Minibinder variants against a Bacteroidales peptidase M15A domain protein

The starting design was a 94-residue helical minibinder modelled against a peptidase M15A C-terminal domain-containing protein from Bacteroidales.

Starting design: MSEREREDERLLRQLERMLRAVEEALEYARRRGDRIKVKNLERAREAVRELIEMVRSGNYDEEEFYEYKASIKEMAVQQAYEVMGERGERLFLQ

Target: MISKNFKYAEFSASATASARGINNEIPENVKPAVRALVLNLLQPLCDHTGWSDLITSGYRSKELNRAVGGVDTSQHCRGEAADNKFYRKVNGVTRYIVPIEVIRTLLASGLDFDQAIVYPSFVHLSYTVVRPNRRQVLYNKTYKGERL

Modelled complex:
Amino acid sequence: MISKNFKYAEFSASATASARGINNEIPENVKPAVRALVLNLLQPLCDHTGWSDLITSGYRSKELNRAVGGVDTSQHCRGEAADNKFYRKVNGVTRYIVPIEVIRTLLASGLDFDQAIVYPSFVHLSYTVVRPNRRQVLYNKTYKGERL
Amino acid sequence: MSEREREDERLLRQLERMLRAVEEALEYARRRGDRIKVKNLERAREAVRELIEMVRSGNYDEEEFYEYKASIKEMAVQQAYEVMGERGERLFLQ
């Protein structure tokens, strides 16, 4: 358990890792980074908005990162990042929050973050304790909607 | 054929296999009437098509490309697993 709405298991879970027999348990020395991401960014954002958060990719061991083709320098490998699909339930139906609205809300909240990267259907959010957070908003090349 | 062109052909083959896996999972989700999985798998299908176009155009940043591919693969495998169980995961083994 990290916080009210977030457990370590949500950040280590990977159907890719399961299918390939890859151990993706979060190392003890990485857990502080995952806690920092949750306690300083993800949980406060959910508290502020009432949103739920589906973590579609969290911590990636080096082996998992290679299996999915990520870059060696990925913040996912340091426990600093997660890919998020935020949502609410409306009459029992899941309603995803549009990625640009996540960023608009994040910026209005004043919460600190390192990178917020807008993709067409999800948001990569990162937080770091090893240097000043950059507060960098980026747009993946395939995102065609509104930019702030 | 240059080394870059050979690598691009390998990437395209990988992405085309991923596209077929996503499409199979999507068909399964549609038959089961799972609207949320259909929506997520349709988004995954579009994302894989965009990745294919990035490779074909040759105009992409490597870090941006590979991180998007990784994120989409993680999401797609999870959605396929949730609709088809282990059979869904196996669609993505290469």

Binder helix 3 made most of the contacts, with E67, S71 and E74 facing target R60, D83 and S14, respectively. Helix 2 ran past target Y96, S121 and T142, the following loop touched target K141, and helix 4 rested on target A15, A19 and R20. Every structure and effect on binding described here was computed, not measured.

N59D, in the loop between helices 2 and 3, scored far above the starting design. The aspartate kept the backbone hydrogen bond to target K141 and added a salt bridge to it, a plausible source of the gain. Binder E64 also picked up contact with target N140. This mutant became the template, the design on which further edits were made.

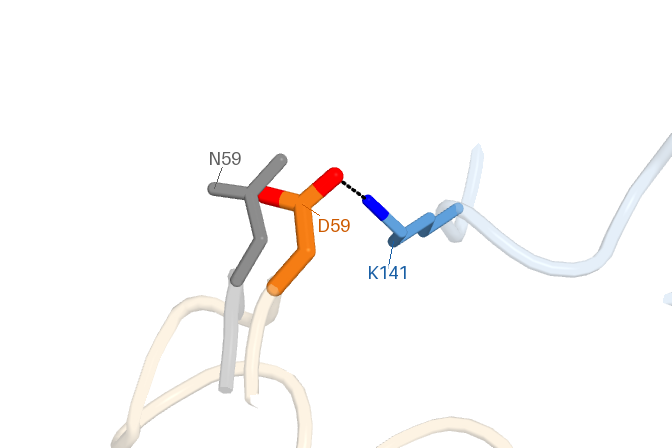
N59D beside target K141, with the old side chain gray, the new one orange and the target blue. Each close-up shows one of several predicted models, with close polar atoms joined by dashes; the text follows the consensus of the predictions, so the two can differ.

E67R, on helix 3, scored far below the template. The glutamate had formed a salt bridge with target R60 and hydrogen bonds to target S74 and the V71 backbone. With arginine, the binder could not be placed reliably, perhaps because a longer, positive side chain suited the space beside R60 poorly.

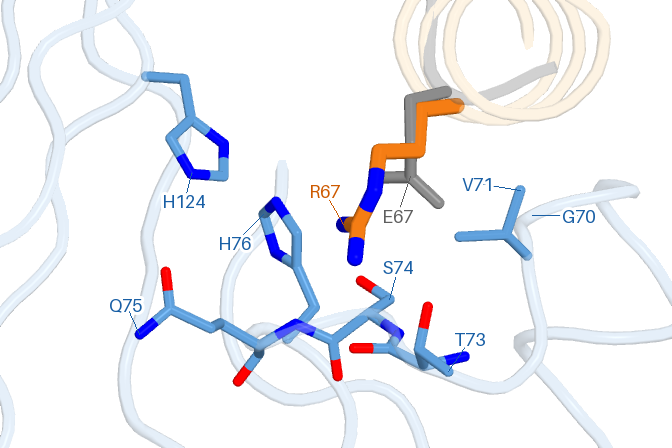
E67R laid onto the template's pose, with target V71, S74, H76 and H124.

Y68S, on helix 3, was expected to make little difference. The tyrosine had lain against target Y119, F122, N140 and T142, whereas serine made a hydrogen bond to N140. Binder N40 lost target Y96, but binder E50 gained a salt bridge to target K144 and binder S71 a hydrogen bond to target R60. These gains may have offset the missing ring. The template kept Y68.

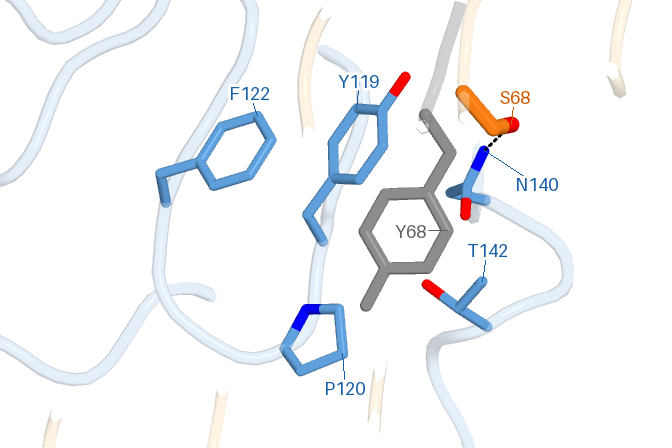
Y68S among target Y119, F122, N140 and T142.

The helix 3 mutant E63F scored below the template. Both side chains leaned on target V71, so the ring found no new partner. Binder E64 even gained a hydrogen bond to target N140, and the contacts did not explain the decline.

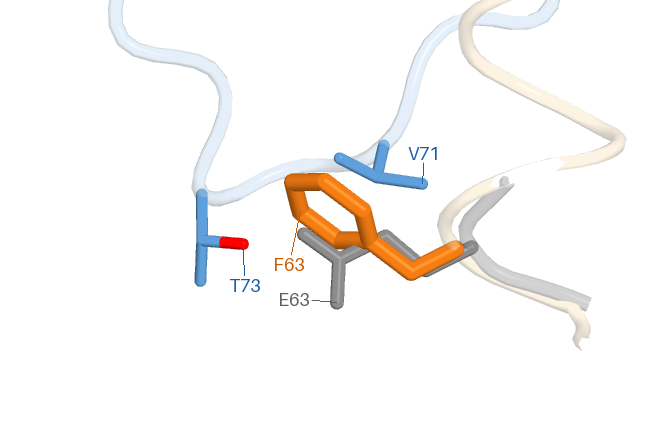
E63F next to target V71 and T73.

E74D, farther along helix 3, was expected to hurt badly. The glutamate had hydrogen-bonded to target S14 and T16 while touching S57, L64 and V68, and the mutant had no dependable placement. Aspartate keeps the charge but is one methylene shorter, which suggested that reach mattered here.

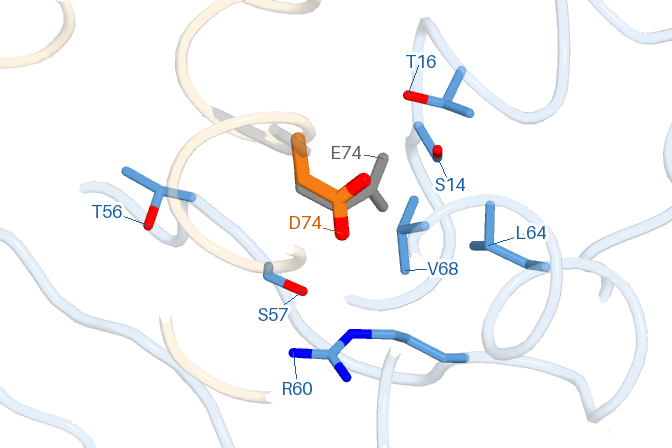
E74D laid onto the template's pose, with target S14, T16, S57, L64 and V68.

With K73R on helix 3, the design scored far below the template. Lysine and arginine both touched target V68 and put a positive charge near target R20. In the mutant, however, binder E74, Q78 and L93 lost their packing against target L64, A15 and A19, respectively. The bulkier cation may have loosened this end of the interface.

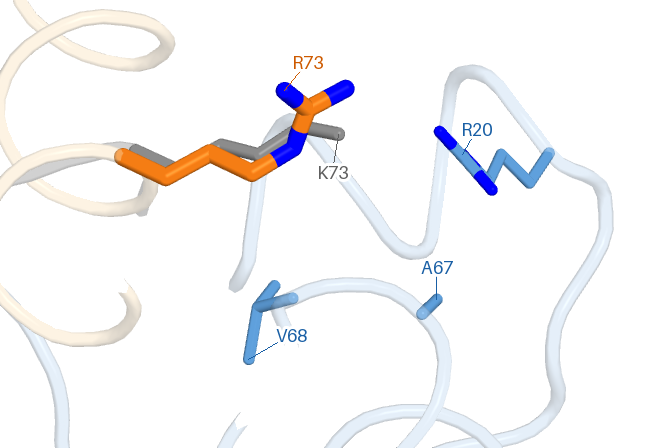
K73R near target R20, A67 and V68.

S71L, in the middle of helix 3, was expected to hurt a great deal. The serine had sat against target F122 and hydrogen-bonded to target D83. Leucine left the binding mode uncertain, probably because it removed the hydroxyl and pushed nonpolar bulk into a tight, polar spot.

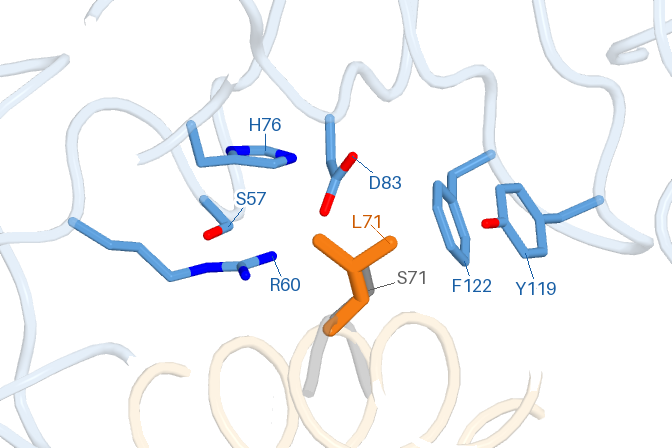
S71L laid onto the template's pose, with target R60, H76, D83 and F122.

On helix 4, E89Y scored about level with the template and was not kept. Tyrosine covered target A15 and A19 as glutamate had, although binder L93 lost its contact with A19. This small nonpolar patch seemed able to accept either side chain.

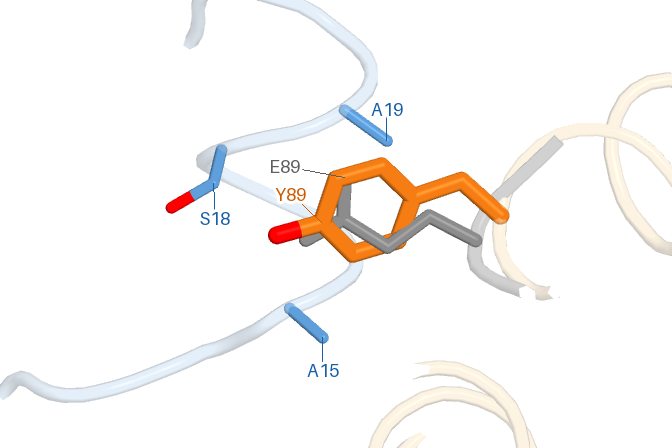
E89Y against target A15, S18 and A19.

E67Q, on helix 3, scored far below the template. No trustworthy complex emerged, even though glutamine has nearly the shape of glutamate and can still form hydrogen bonds. That pointed to the negative charge, and its pairing with target R60, as the feature this position needed.

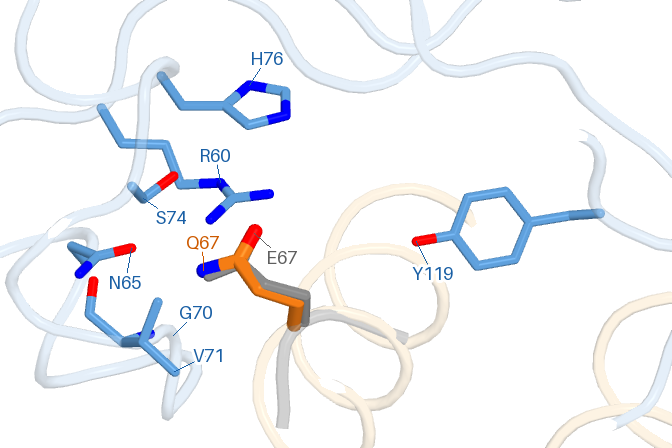
E67Q laid onto the template's pose, with target R60, V71, S74 and H76.

S71Q/E89Y, spanning helices 3 and 4, was expected to hurt severely. The binder's position on the target became uncertain. Since E89Y alone had been neutral, S71Q was the likely cause. Glutamine is polar but, like leucine, may have been too large for the serine's place beside target D83 and F122.

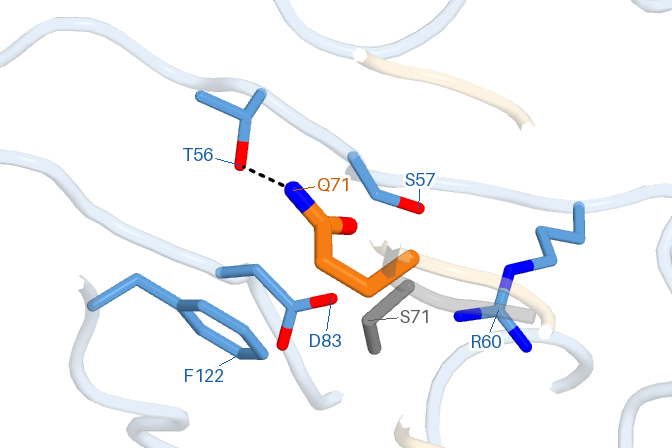
S71Q with target T56, S57, R60, D83 and F122.

The loop mutant D59Y scored far below the template. Tyrosine only grazed target K141, giving up both the salt bridge and the backbone hydrogen bond, and binder N40 lost its packing against target Y96. A large ring apparently could not engage the lysine as the short polar side chains had.

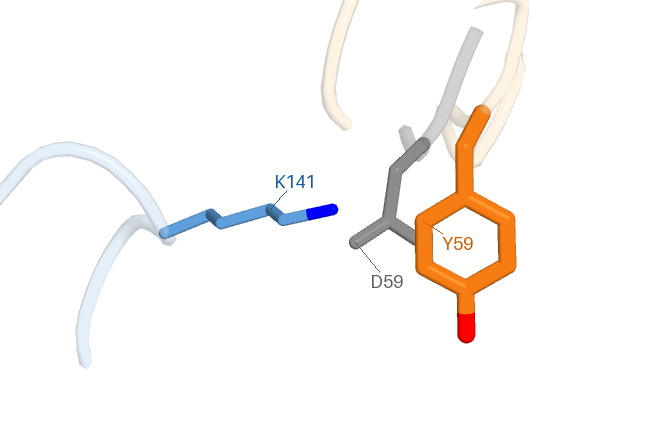
D59Y beside target K141.

E63Y, on helix 3, was expected to hurt. Tyrosine touched target V71 just as glutamate and phenylalanine had. Both aromatic edits removed a negative charge, which may have mattered, but the contacts showed no specific partner for that charge.

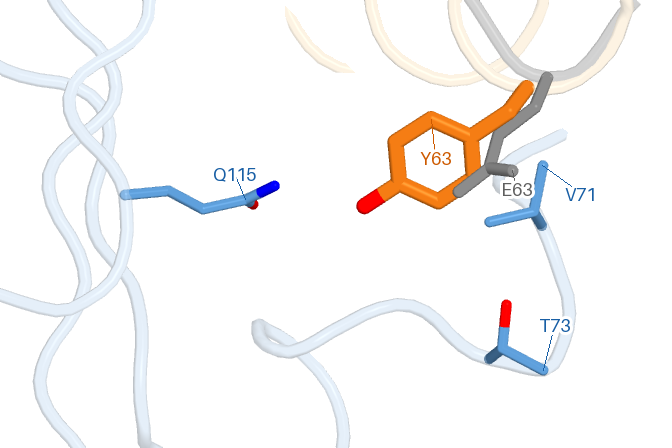
E63Y with target V71, T73 and Q115.

A70M/F92V, on helices 3 and 4, scored far below the template. Binder A70 had nestled against target V68, while binder F92 only brushed target R20. The mutant could not be placed with confidence. Crowding by methionine was a reasonable guess, but neither edit was tried alone, and losing the phenylalanine could also have disturbed the binder's own packing.

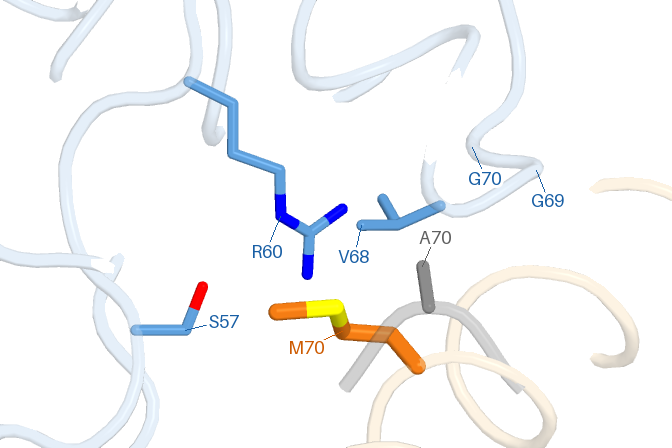
A70M near target R60, V68, G69 and G70.

The helix 3 pair E67K/E74V was expected to hurt heavily. The binder adopted a different pose, with K67 forming a salt bridge to target E25 and V74 lying against target A13, S14 and A15. These contacts seemed a poor substitute for the glutamates' polar bonds to target R60, S74, S14 and T16, though the cost could not be divided between the edits.

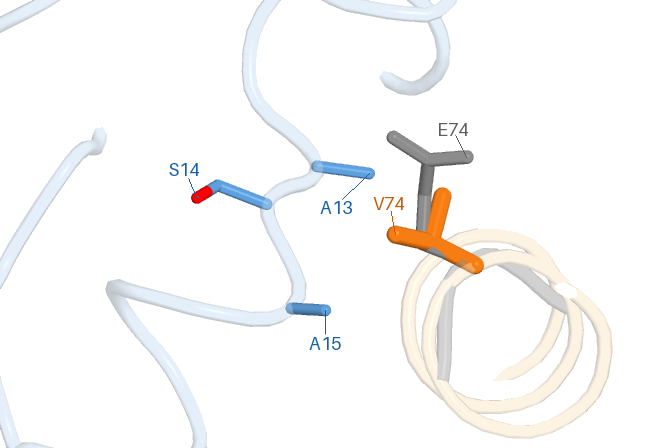
E74V with target A13, S14 and A15, the old binder laid onto the new pose.

I36S/E50D, both on helix 2, scored above the template. The isoleucine had touched target T94, whereas serine had no lasting partner. Aspartate stayed against target T142 but lacked the glutamate's hydrogen bond. Binder N40 also let go of target Y96, and binder R43 of target S121. These losses did not explain the improvement, and neither edit could be credited alone. Both were carried into the new template.

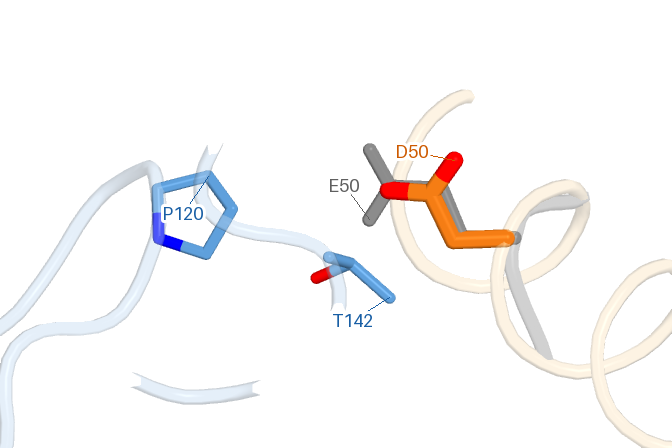
E50D next to target P120 and T142.

R43D, also on helix 2, was expected to help. Arginine had placed a positive charge close to target K85, whereas aspartate formed a salt bridge with it and touched target S121. Binder N40 gained a hydrogen bond to K85 as well, and binder K39 settled against target Y96. Turning repulsion into attraction probably seated this helix better, and the mutant became the template.

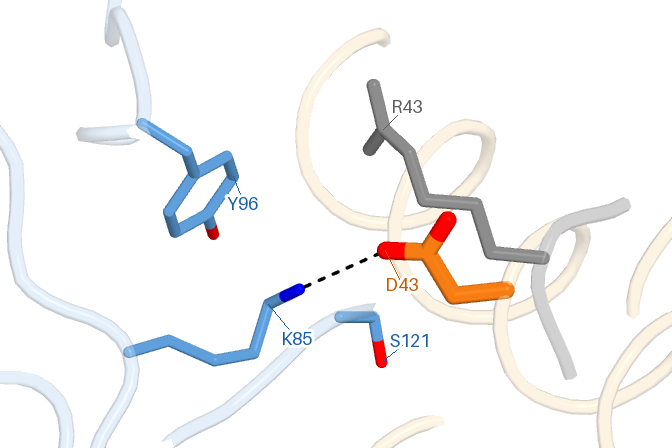
R43D among target K85, Y96 and S121.

D59N, restoring the starting loop residue, scored about the same as the template. Asparagine replaced the salt bridge to target K141 with hydrogen bonding, including a backbone bond. The charge's earlier advantage therefore seemed to depend on context, perhaps mattering less once helix 2 had changed. The template kept D59.

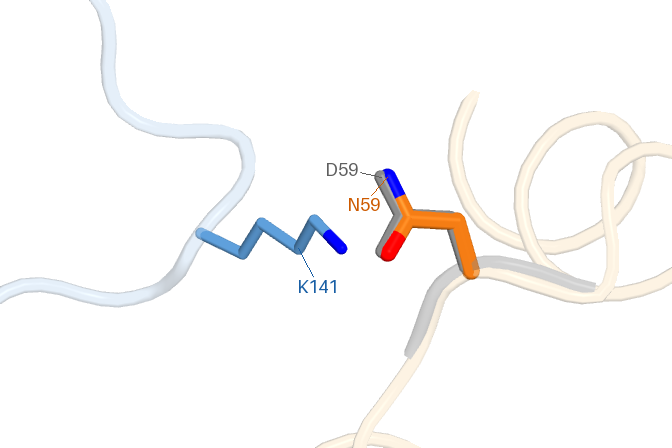
D59N beside target K141.

The best design overall was I36S/R43D/E50D/N59D. It scored far above the starting design, and its interface was predicted with confidence.

Final design: MSEREREDERLLRQLERMLRAVEEALEYARRRGDRSKVKNLEDAREAVRDLIEMVRSGDYDEEEFYEYKASIKEMAVQQAYEVMGERGERLFLQ

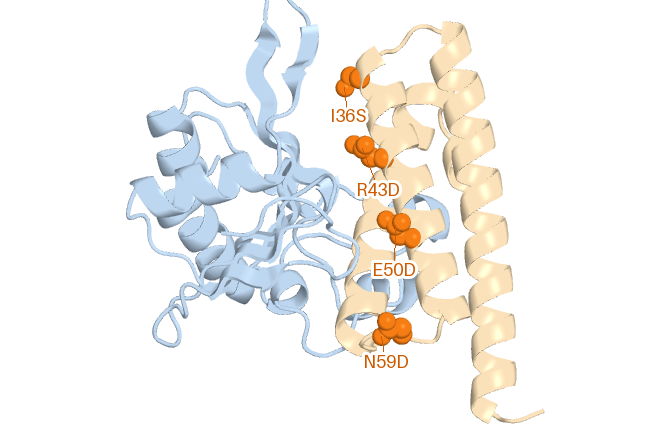
The final complex, with the target pale blue, the binder pale orange and the side chains changed by I36S/R43D/E50D/N59D as orange spheres.

The predictions favored a binder anchored by closely fitted polar side chains on helix 3: a negative glutamate at 67 for target R60, a small serine at 71 for target D83, and a glutamate at 74 long enough to reach target S14 and T16. Around these, they favored aspartate at binder position 43 opposite target K85, and a short polar residue at 59 opposite target K141, where aspartate matched or beat asparagine. Binder S36 and D50 were favored as a pair, while positions 68 and 89 tolerated serine and tyrosine, respectively. The binder changes to avoid, by these predictions, were neutralizing or reversing the charge at 67, enlarging 71, shortening 74, placing arginine at 73 or an aromatic ring at 59 or 63, and combining A70M with F92V.